# Mutations in a nanobody designed against a bacterial alkylphosphonate uptake protein

The target was a bacterial alkylphosphonate uptake protein.

Target sequence: MIVKDSNGTALADGDSVLVIKDLKVKGTSVTLKRGTLCKNIRLTDDEELIECNVEKVKGLVLRTEFLKKA

Starting nanobody, numbered sequentially along the chain: QVQLQESGGGLVQAGDSLRLSCAASGRIYSNIIMGWFRQAPGKEREFVAASDDDNIIKDSVKGRFTISRNNAKNTVYLQMNSLKPEDTAVYYCVATYAYTEDGYDDPSEYQYWGQGTQVTVSS

Backbone model:
């Protein structure tokens, strides 16, 4: 299984990603703006999802279709 | 993967109430958004409600329908009061980990869909 960003670029644990659209993500209390940097990601067992910490929220799961490798 | 199982549909009379349930199973992360769409015969799928940080209810059913959630059971509920024949539809449980801002009512924004449960309201 290869986890890929929205452009088809492979992702790995420890990578950084950028949010490519303004997103509503449950638990963040704010819109995640386009261009937000998410560092030190962790892959999940789902190729469409990665995990990272965003705005002091731990273990937040994001959809790879809304991300690109930084 | 997430699997969604709806229950609680049926045949009722106008003015009756029904409560729909949807249980999510599989690997569930805490920031999952759950909600409901419906599809009447010959019509497009239509947003009904979502349980996000705040609950979102379609304006035309506000005051009659409410959404609630039991996070410990990964289960979302749709309480439907004062049912009308125009509420007749297949009701789909939906889930996703994100949607674009203001995209909550677009079916393409949701990653996971249940099989649907039929609600029929007779006059």
């Amino acid at each position: 299984m290869i986890v890929k960003d929205s452009n088809g670029t492979a992702l790995a644990d420890g990578d950084s990603v950028l949010v490519i659209k303004d997103l509503k993500v449950k638990g963040t209390s704010v819109t995640l703006k386009r261009g937000t940097l998410c560092k030190n990601i962790r892959l999940t067992d789902d190729e469409e999802l990665i995990e990272c910490n965003v705005e002091k929220v731990k273990g937040l799961v994001l959809r790879t279709e809304f991300l690109k490798k930084a | 993967q997430v699997q969604l199982q709806e229950s609680g549909g049926g045949l009722v009379q106008a003015g009756d109430s029904l409560r729909l349930s949807c249980a999510a199973s599989g690997r569930i992360y805490s920031n999952i958004i759950m909600g409901w769409f419906r599809q009447a015969p010959g019509k497009e799928r239509e947003f009904v409600a979502a349980s996000d940080d705040d609950n979102i209810i379609k304006d035309s059913v506000k005051g009659r329908f409410t959404i609630s959630r039991n996070n410990a059971k990964n289960t979302v509920y749709l309480q439907m009061n004062s049912l009308k024949p125009e509420d007749t539809a297949v009701y789909y449980c939906v889930a996703t980990y994100a949607y674009t801002e203001d995209g909550y009512d677009d079916p393409s924004e949701y990653q996971y869909w249940g099989q649907g449960t039929q609600v029929t309201v007779s006059s």

All structures and effects described here were computed, and none was measured by experiment.

## 1. Y97V

Once Y97V was in the sequence, predicted affinity was lower. In the starting parent, Tyr97 of CDR3 lay against target Leu49 and Val61. Valine touched target Val61, Leu62 and Arg63 but no longer reached Leu49, and neighboring contacts shifted. The smaller side chain may have fitted this hydrophobic patch less well, and the mutation was dropped.

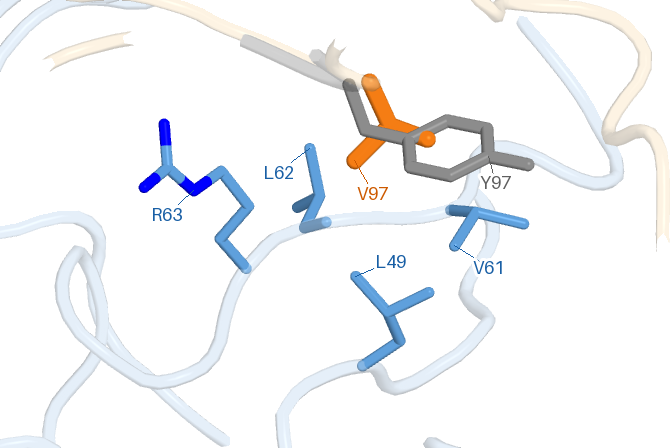
Y97V with target Leu49, Val61, Leu62 and Arg63, showing the old side chain in gray, the new one in orange and target residues in blue. Throughout, dashed lines are the polar contacts of just the one model drawn; the text follows the consensus of the predictions, so the two can differ.

## 2. Y29F + D53N + Y97V + E109P

In the Y29F + D53N + Y97V + E109P variant, predicted recognition of the target was far poorer. The complex could not be modelled reliably. Among other changes, the design removed the charge with which Asp53 of CDR2 had paired with target Lys24, and it repeated the unfavorable Y97V. The loss could not be assigned to one mutation, and none was kept.

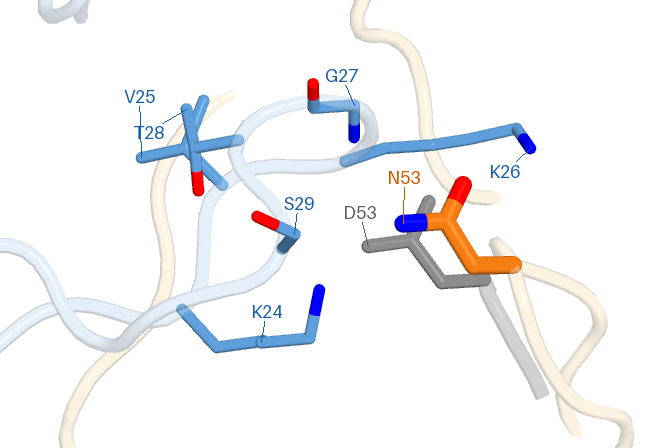
D53N, with the variant laid onto the parent's pose, beside target residues Lys24 to Ser29.

## 3. N31Y

There was reason to expect that N31Y made binding weaker. Asn31 of CDR1 had touched target Lys26, Leu60 and Val61 and formed a hydrogen bond to the Val61 backbone. Tyrosine instead lay against target Lys26, Gly27, Gly59 and Leu60. New CDR1 contacts with target Asp45 apparently did not make up for the small amide's hydrogen bond, so Asn31 stayed.

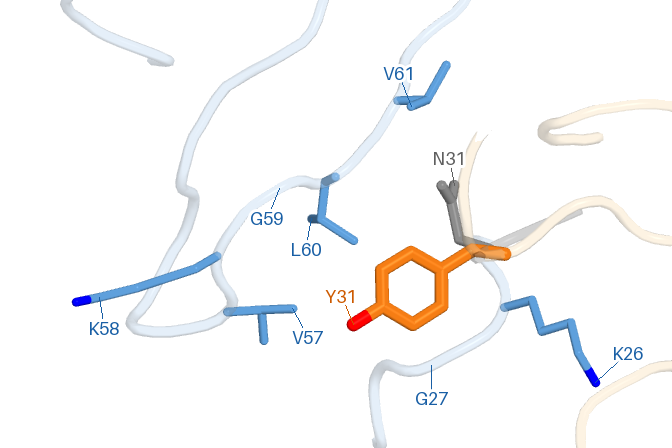
N31Y near target Lys26, Gly27, Gly59, Leu60 and Val61.

## 4. I33L + Y97K

With I33L + Y97K in the sequence, computed affinity was much lower, and no dependable binding pose emerged. In the parent, Ile33 of CDR1 touched target Lys26, while Tyr97 covered target Leu49 and Val61. A charged lysine would plausibly suit that nonpolar pair poorly, although its effect was not separated from that of I33L. Both mutations were discarded.

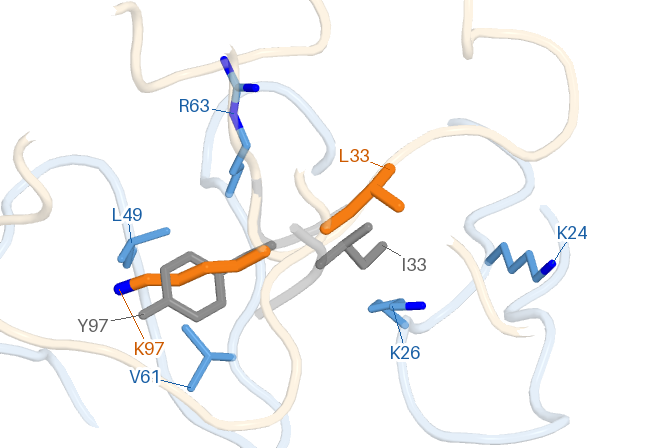
I33L + Y97K with target Lys24, Lys26, Leu49, Val61 and Arg63.

## 5. T100E + E101Q

In the T100E + E101Q variant, modelled recognition of the target was better. Thr100 of CDR3 had rested against target Lys21 and Phe66, whereas glutamate gave up Phe66 and formed a salt bridge with Lys21. Binder Gln101 preserved the hydrogen bonds to target Thr31 and the Asp22 backbone while removing a negative charge beside Asp22. Either electrostatic change could have contributed. This design became the parent.

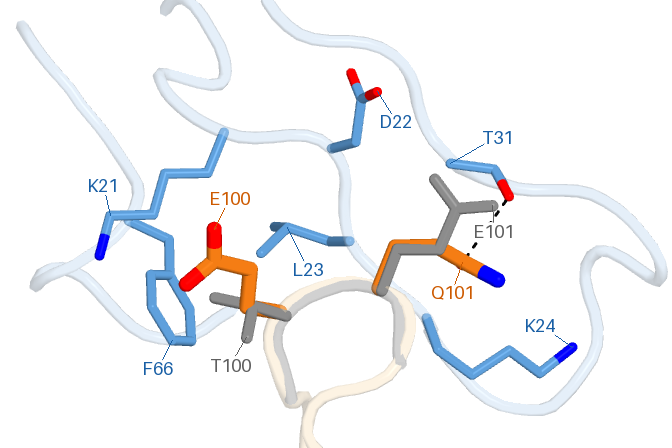
T100E + E101Q with target Lys21, Asp22, Thr31 and Phe66.

## 6. Q101W

Q101W was expected to weaken binding relative to the new parent. Tryptophan maintained the backbone hydrogen bond with target Asp22 and still touched Asp22 and Thr31, but the hydrogen bond to Thr31 disappeared. Both glutamate and glutamine had made that bond, suggesting that a suitably placed polar group mattered more here than bulk. Gln101 was retained.

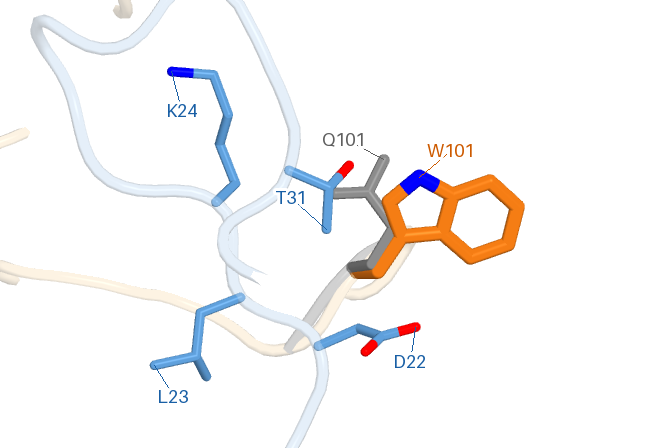
Q101W beside target Asp22, Leu23, Lys24 and Thr31.

## 7. D52W + E100I

Once D52W + E100I was introduced, predicted affinity fell sharply. Binder Ile100 touched target Lys21 and Phe66 but could not form the salt bridge. In CDR2, Trp52 extended the contact with target Lys24 to Lys26, while neighboring Asp53 lost its salt bridge to Lys24. Giving up these charge pairs probably outweighed the added nonpolar contact, and the parent was unchanged.

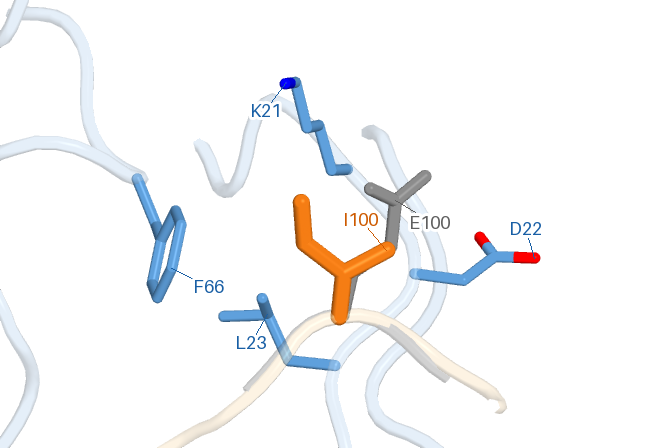
E100I beside target Lys21, Asp22, Leu23 and Phe66.

## 8. D52T + Y99D

In the D52T + Y99D variant, computed recognition was far poorer, and the binder could not be placed with confidence. Asp52 and CDR3 residue Tyr99 had both lain against target Lys24, with Tyr99 also pairing backbone to backbone. Removing the acid at one position, the ring at the other, or both may have disrupted this arrangement. Neither mutation was adopted.

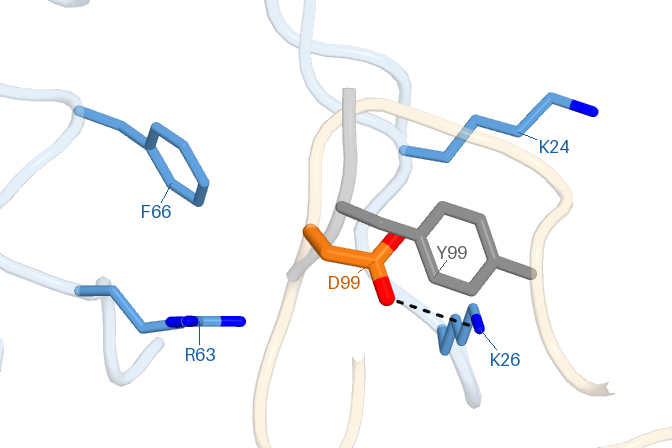
Y99D with target Lys24, Lys26, Arg63 and Phe66.

## 9. E100W + Q101W

There was reason to expect that E100W + Q101W made binding much weaker. The tryptophans stayed in contact with the target but lost the salt bridge to its Lys21 and the hydrogen bond to its Thr31. The decline exceeded that of Q101W alone, pointing to an added cost of replacing Glu100, even though binder Asp52 gained a salt bridge with target Lys24. The pair was set aside.

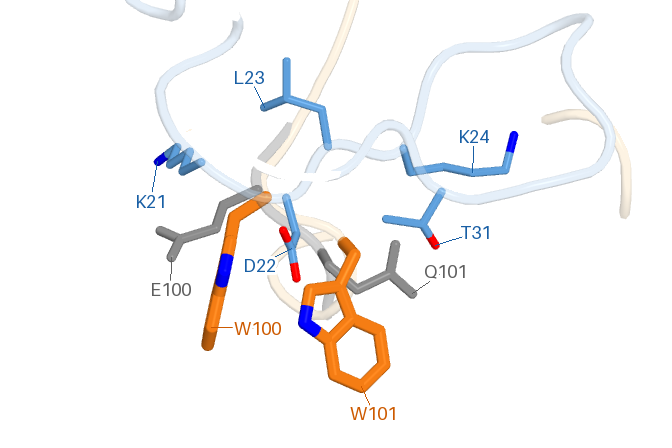
E100W + Q101W near target Lys21, Asp22, Lys24 and Thr31.

## 10. Y97F

Once Y97F was in the sequence, modelled affinity was much lower. Phenylalanine covered target Leu49 and Val61 just as tyrosine had. Elsewhere, packing around target Lys24 and Lys26 shifted, but no hydrogen bond to the target had been seen for the missing hydroxyl. The contacts therefore did not explain so large a loss. Tyr97 was kept.

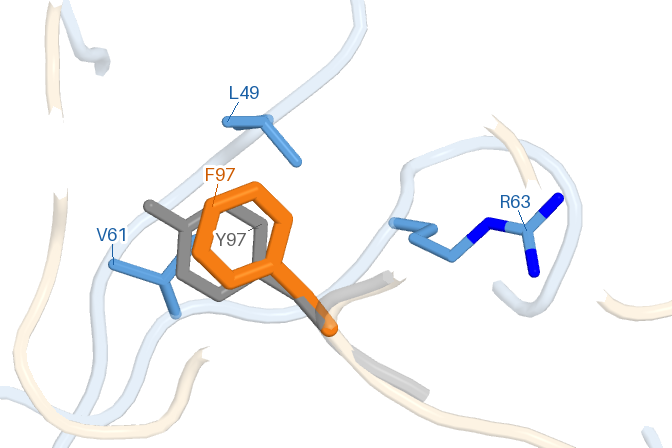
Y97F with target Leu49, Val61 and Arg63.

## 11. D53S + Y99F

In the D53S + Y99F variant, recognition was predicted to be far poorer. Binder Asp53 had formed a salt bridge with target Lys24, touched Lys26 and hydrogen-bonded to the backbone of Gly27 and Ser29. Serine only grazed target Gly27 and Thr28. Binder Phe99 preserved the tyrosine's contacts, so the visible losses lay at position 53, although neither mutation was tested alone. Both were dropped.

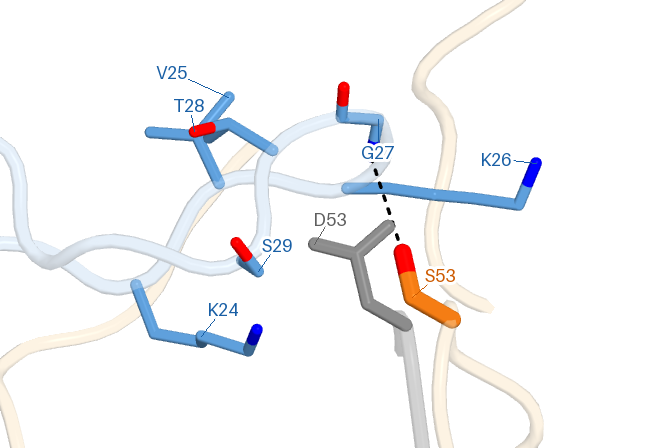
D53S beside the target loop from Lys24 to Ser29.

## 12. I33D + A98D

I33D + A98D was expected to make binding much weaker, and it yielded no trustworthy model of the complex. Binder Ile33 had only brushed target Lys24 and Lys26. Ala98 of CDR3 had sat against target Arg63 and Phe66, with its backbone hydrogen-bonded to Arg63. Two new charges at formerly nonpolar positions may have been hard to accommodate, but their separate effects were unresolved. The parent was retained.

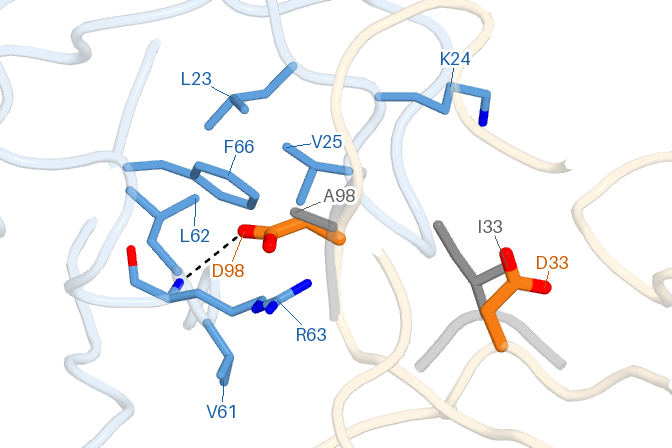
I33D + A98D near target Lys24, Val25, Arg63 and Phe66.

## 13. D53E

With D53E in place, predicted affinity was lower. Glutamate kept the hydrogen bond to the backbone of target Gly27, but lost the bond to Ser29, the salt bridge with Lys24 and the packing against both lysines of that loop. Because the charge was unchanged, the extra methylene probably put the carboxylate out of position. Asp53 remained in the parent.

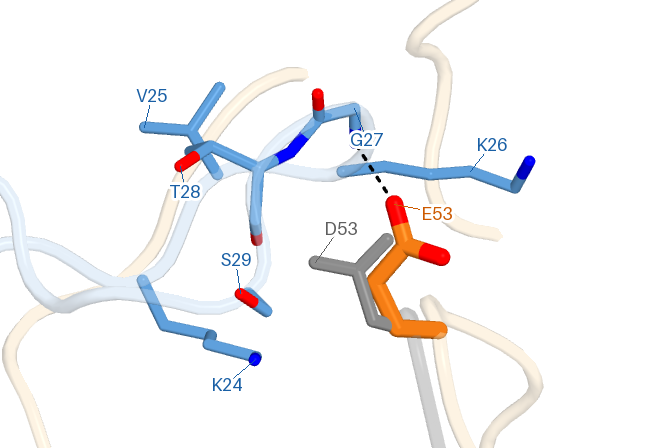
D53E with target Lys24, Lys26, Gly27 and Ser29.

## 14. D52E + A98D + G103E + E109Q

In the D52E + A98D + G103E + E109Q variant, computed recognition was better. Binder Glu52 formed a salt bridge with target Lys24, which the parent's aspartate had only touched. Binder Asp98 kept the alanine's contacts and added a salt bridge to target Arg63 and a hydrogen bond to its backbone. Further along CDR3, Glu103 made no persistent target contact, and Gln109 preserved a backbone hydrogen bond to target Arg63.

The new salt bridges offered a likely explanation, although no mutation was isolated. Aspartate at position 98 was evidently tolerated here, suggesting that the loss in design 12 arose from I33D or from that pairing. All four mutations passed into the parent.

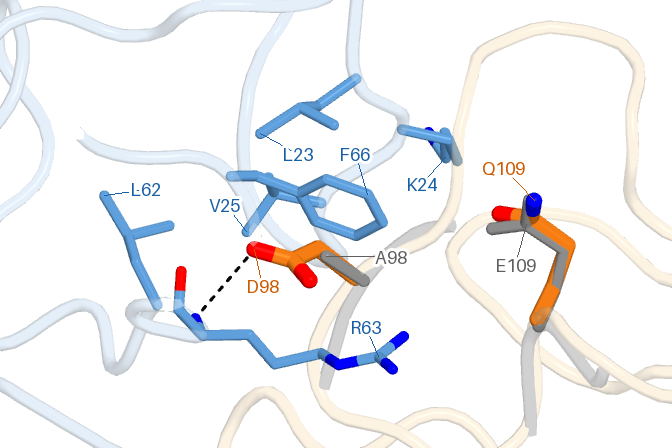
A98D + E109Q with target Lys24, Leu62, Arg63 and Phe66.

## 15. Y97I

There was reason to expect that Y97I made binding weaker. Isoleucine still touched target Leu49 and Val61 and also reached Leu62. However, binder Asn31 lost its packing against target Val61, as it had with Y97V, and binder Thr96 lost a hydrogen bond to target Arg63. A β-branched side chain here may have disturbed its neighbors. The tyrosine was again retained.

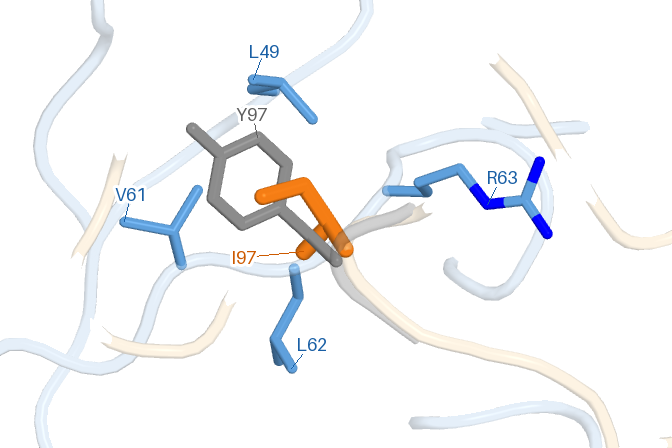
Y97I beside target Leu49, Val61, Leu62 and Arg63.

## 16. Y29T

Once Y29T was in the sequence, modelled affinity was lower. Tyr29 of CDR1 had spanned target Thr44 and Val61, whereas threonine reached only Val61, and binder Asn31 lost its packing against that residue. Contacts gained with target Asp45 and Ser29 apparently did not compensate for the ring's reach. The mutation was not carried forward.

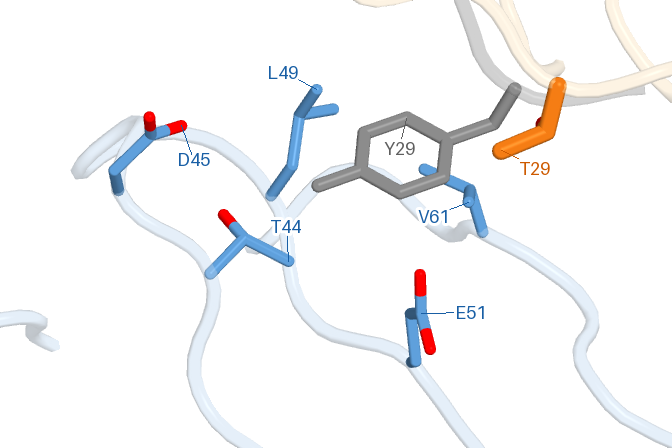
Y29T near target Thr44, Asp45, Leu49 and Val61.

## 17. T96A

In the T96A variant, predicted recognition of the target was better. Thr96 of CDR3 had formed a hydrogen bond to target Arg63, which alanine scarcely touched, so the contacts did not account for the gain. The smaller residue may have left more room for the arginine to pair with binder Asp98, but this remained conjecture. The mutation was kept.

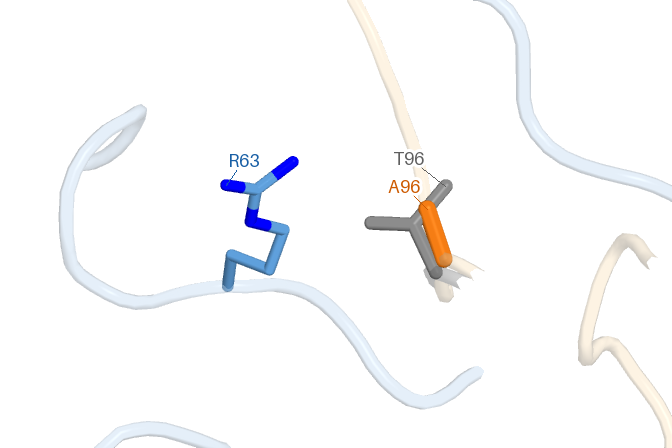
T96A beside target Arg63.

## Final design and preferences of the target

Design 17 was the best overall, with predicted binding far better than that of the starting nanobody. It carried D52E + T96A + A98D + T100E + E101Q + G103E + E109Q.

Final sequence: QVQLQESGGGLVQAGDSLRLSCAASGRIYSNIIMGWFRQAPGKEREFVAASEDDNIIKDSVKGRFTISRNNAKNTVYLQMNSLKPEDTAVYYCVAAYDYEQDEYDDPSQYQYWGQGTQVTVSS

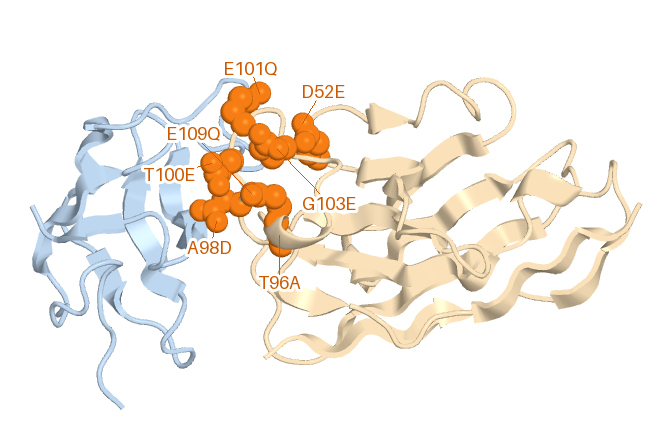
The final complex, with the target in pale blue, the binder in pale orange and side chains that differ from the start as orange spheres.

The predictions favored acidic side chains facing the target's basic residues: binder Glu52 and Asp53 at target Lys24, binder Asp98 at target Arg63, and binder Glu100 at target Lys21. Three of these acids arrived with other mutations, so their individual contributions were inferred. Length appeared to matter alongside charge, since glutamate did not substitute for Asp53. Beside target Asp22, the preferred designs had neutral Gln101, which could still hydrogen-bond to target Thr31.

Around target Val61, the predictions favored tyrosine at binder positions 29 and 97 and a small hydrogen-bonding asparagine at position 31. Alanine was preferred to threonine at position 96. Binder Tyr99 and Gln101 paired with the target backbone, although the Tyr99 side chain was never varied alone.

The predictions argued against trading the polar contacts of CDR2 and CDR3 for hydrophobic bulk, shortening Tyr29 or enlarging Asn31. They also disfavored every replacement tried for Asp53 or Tyr97, even the most conservative.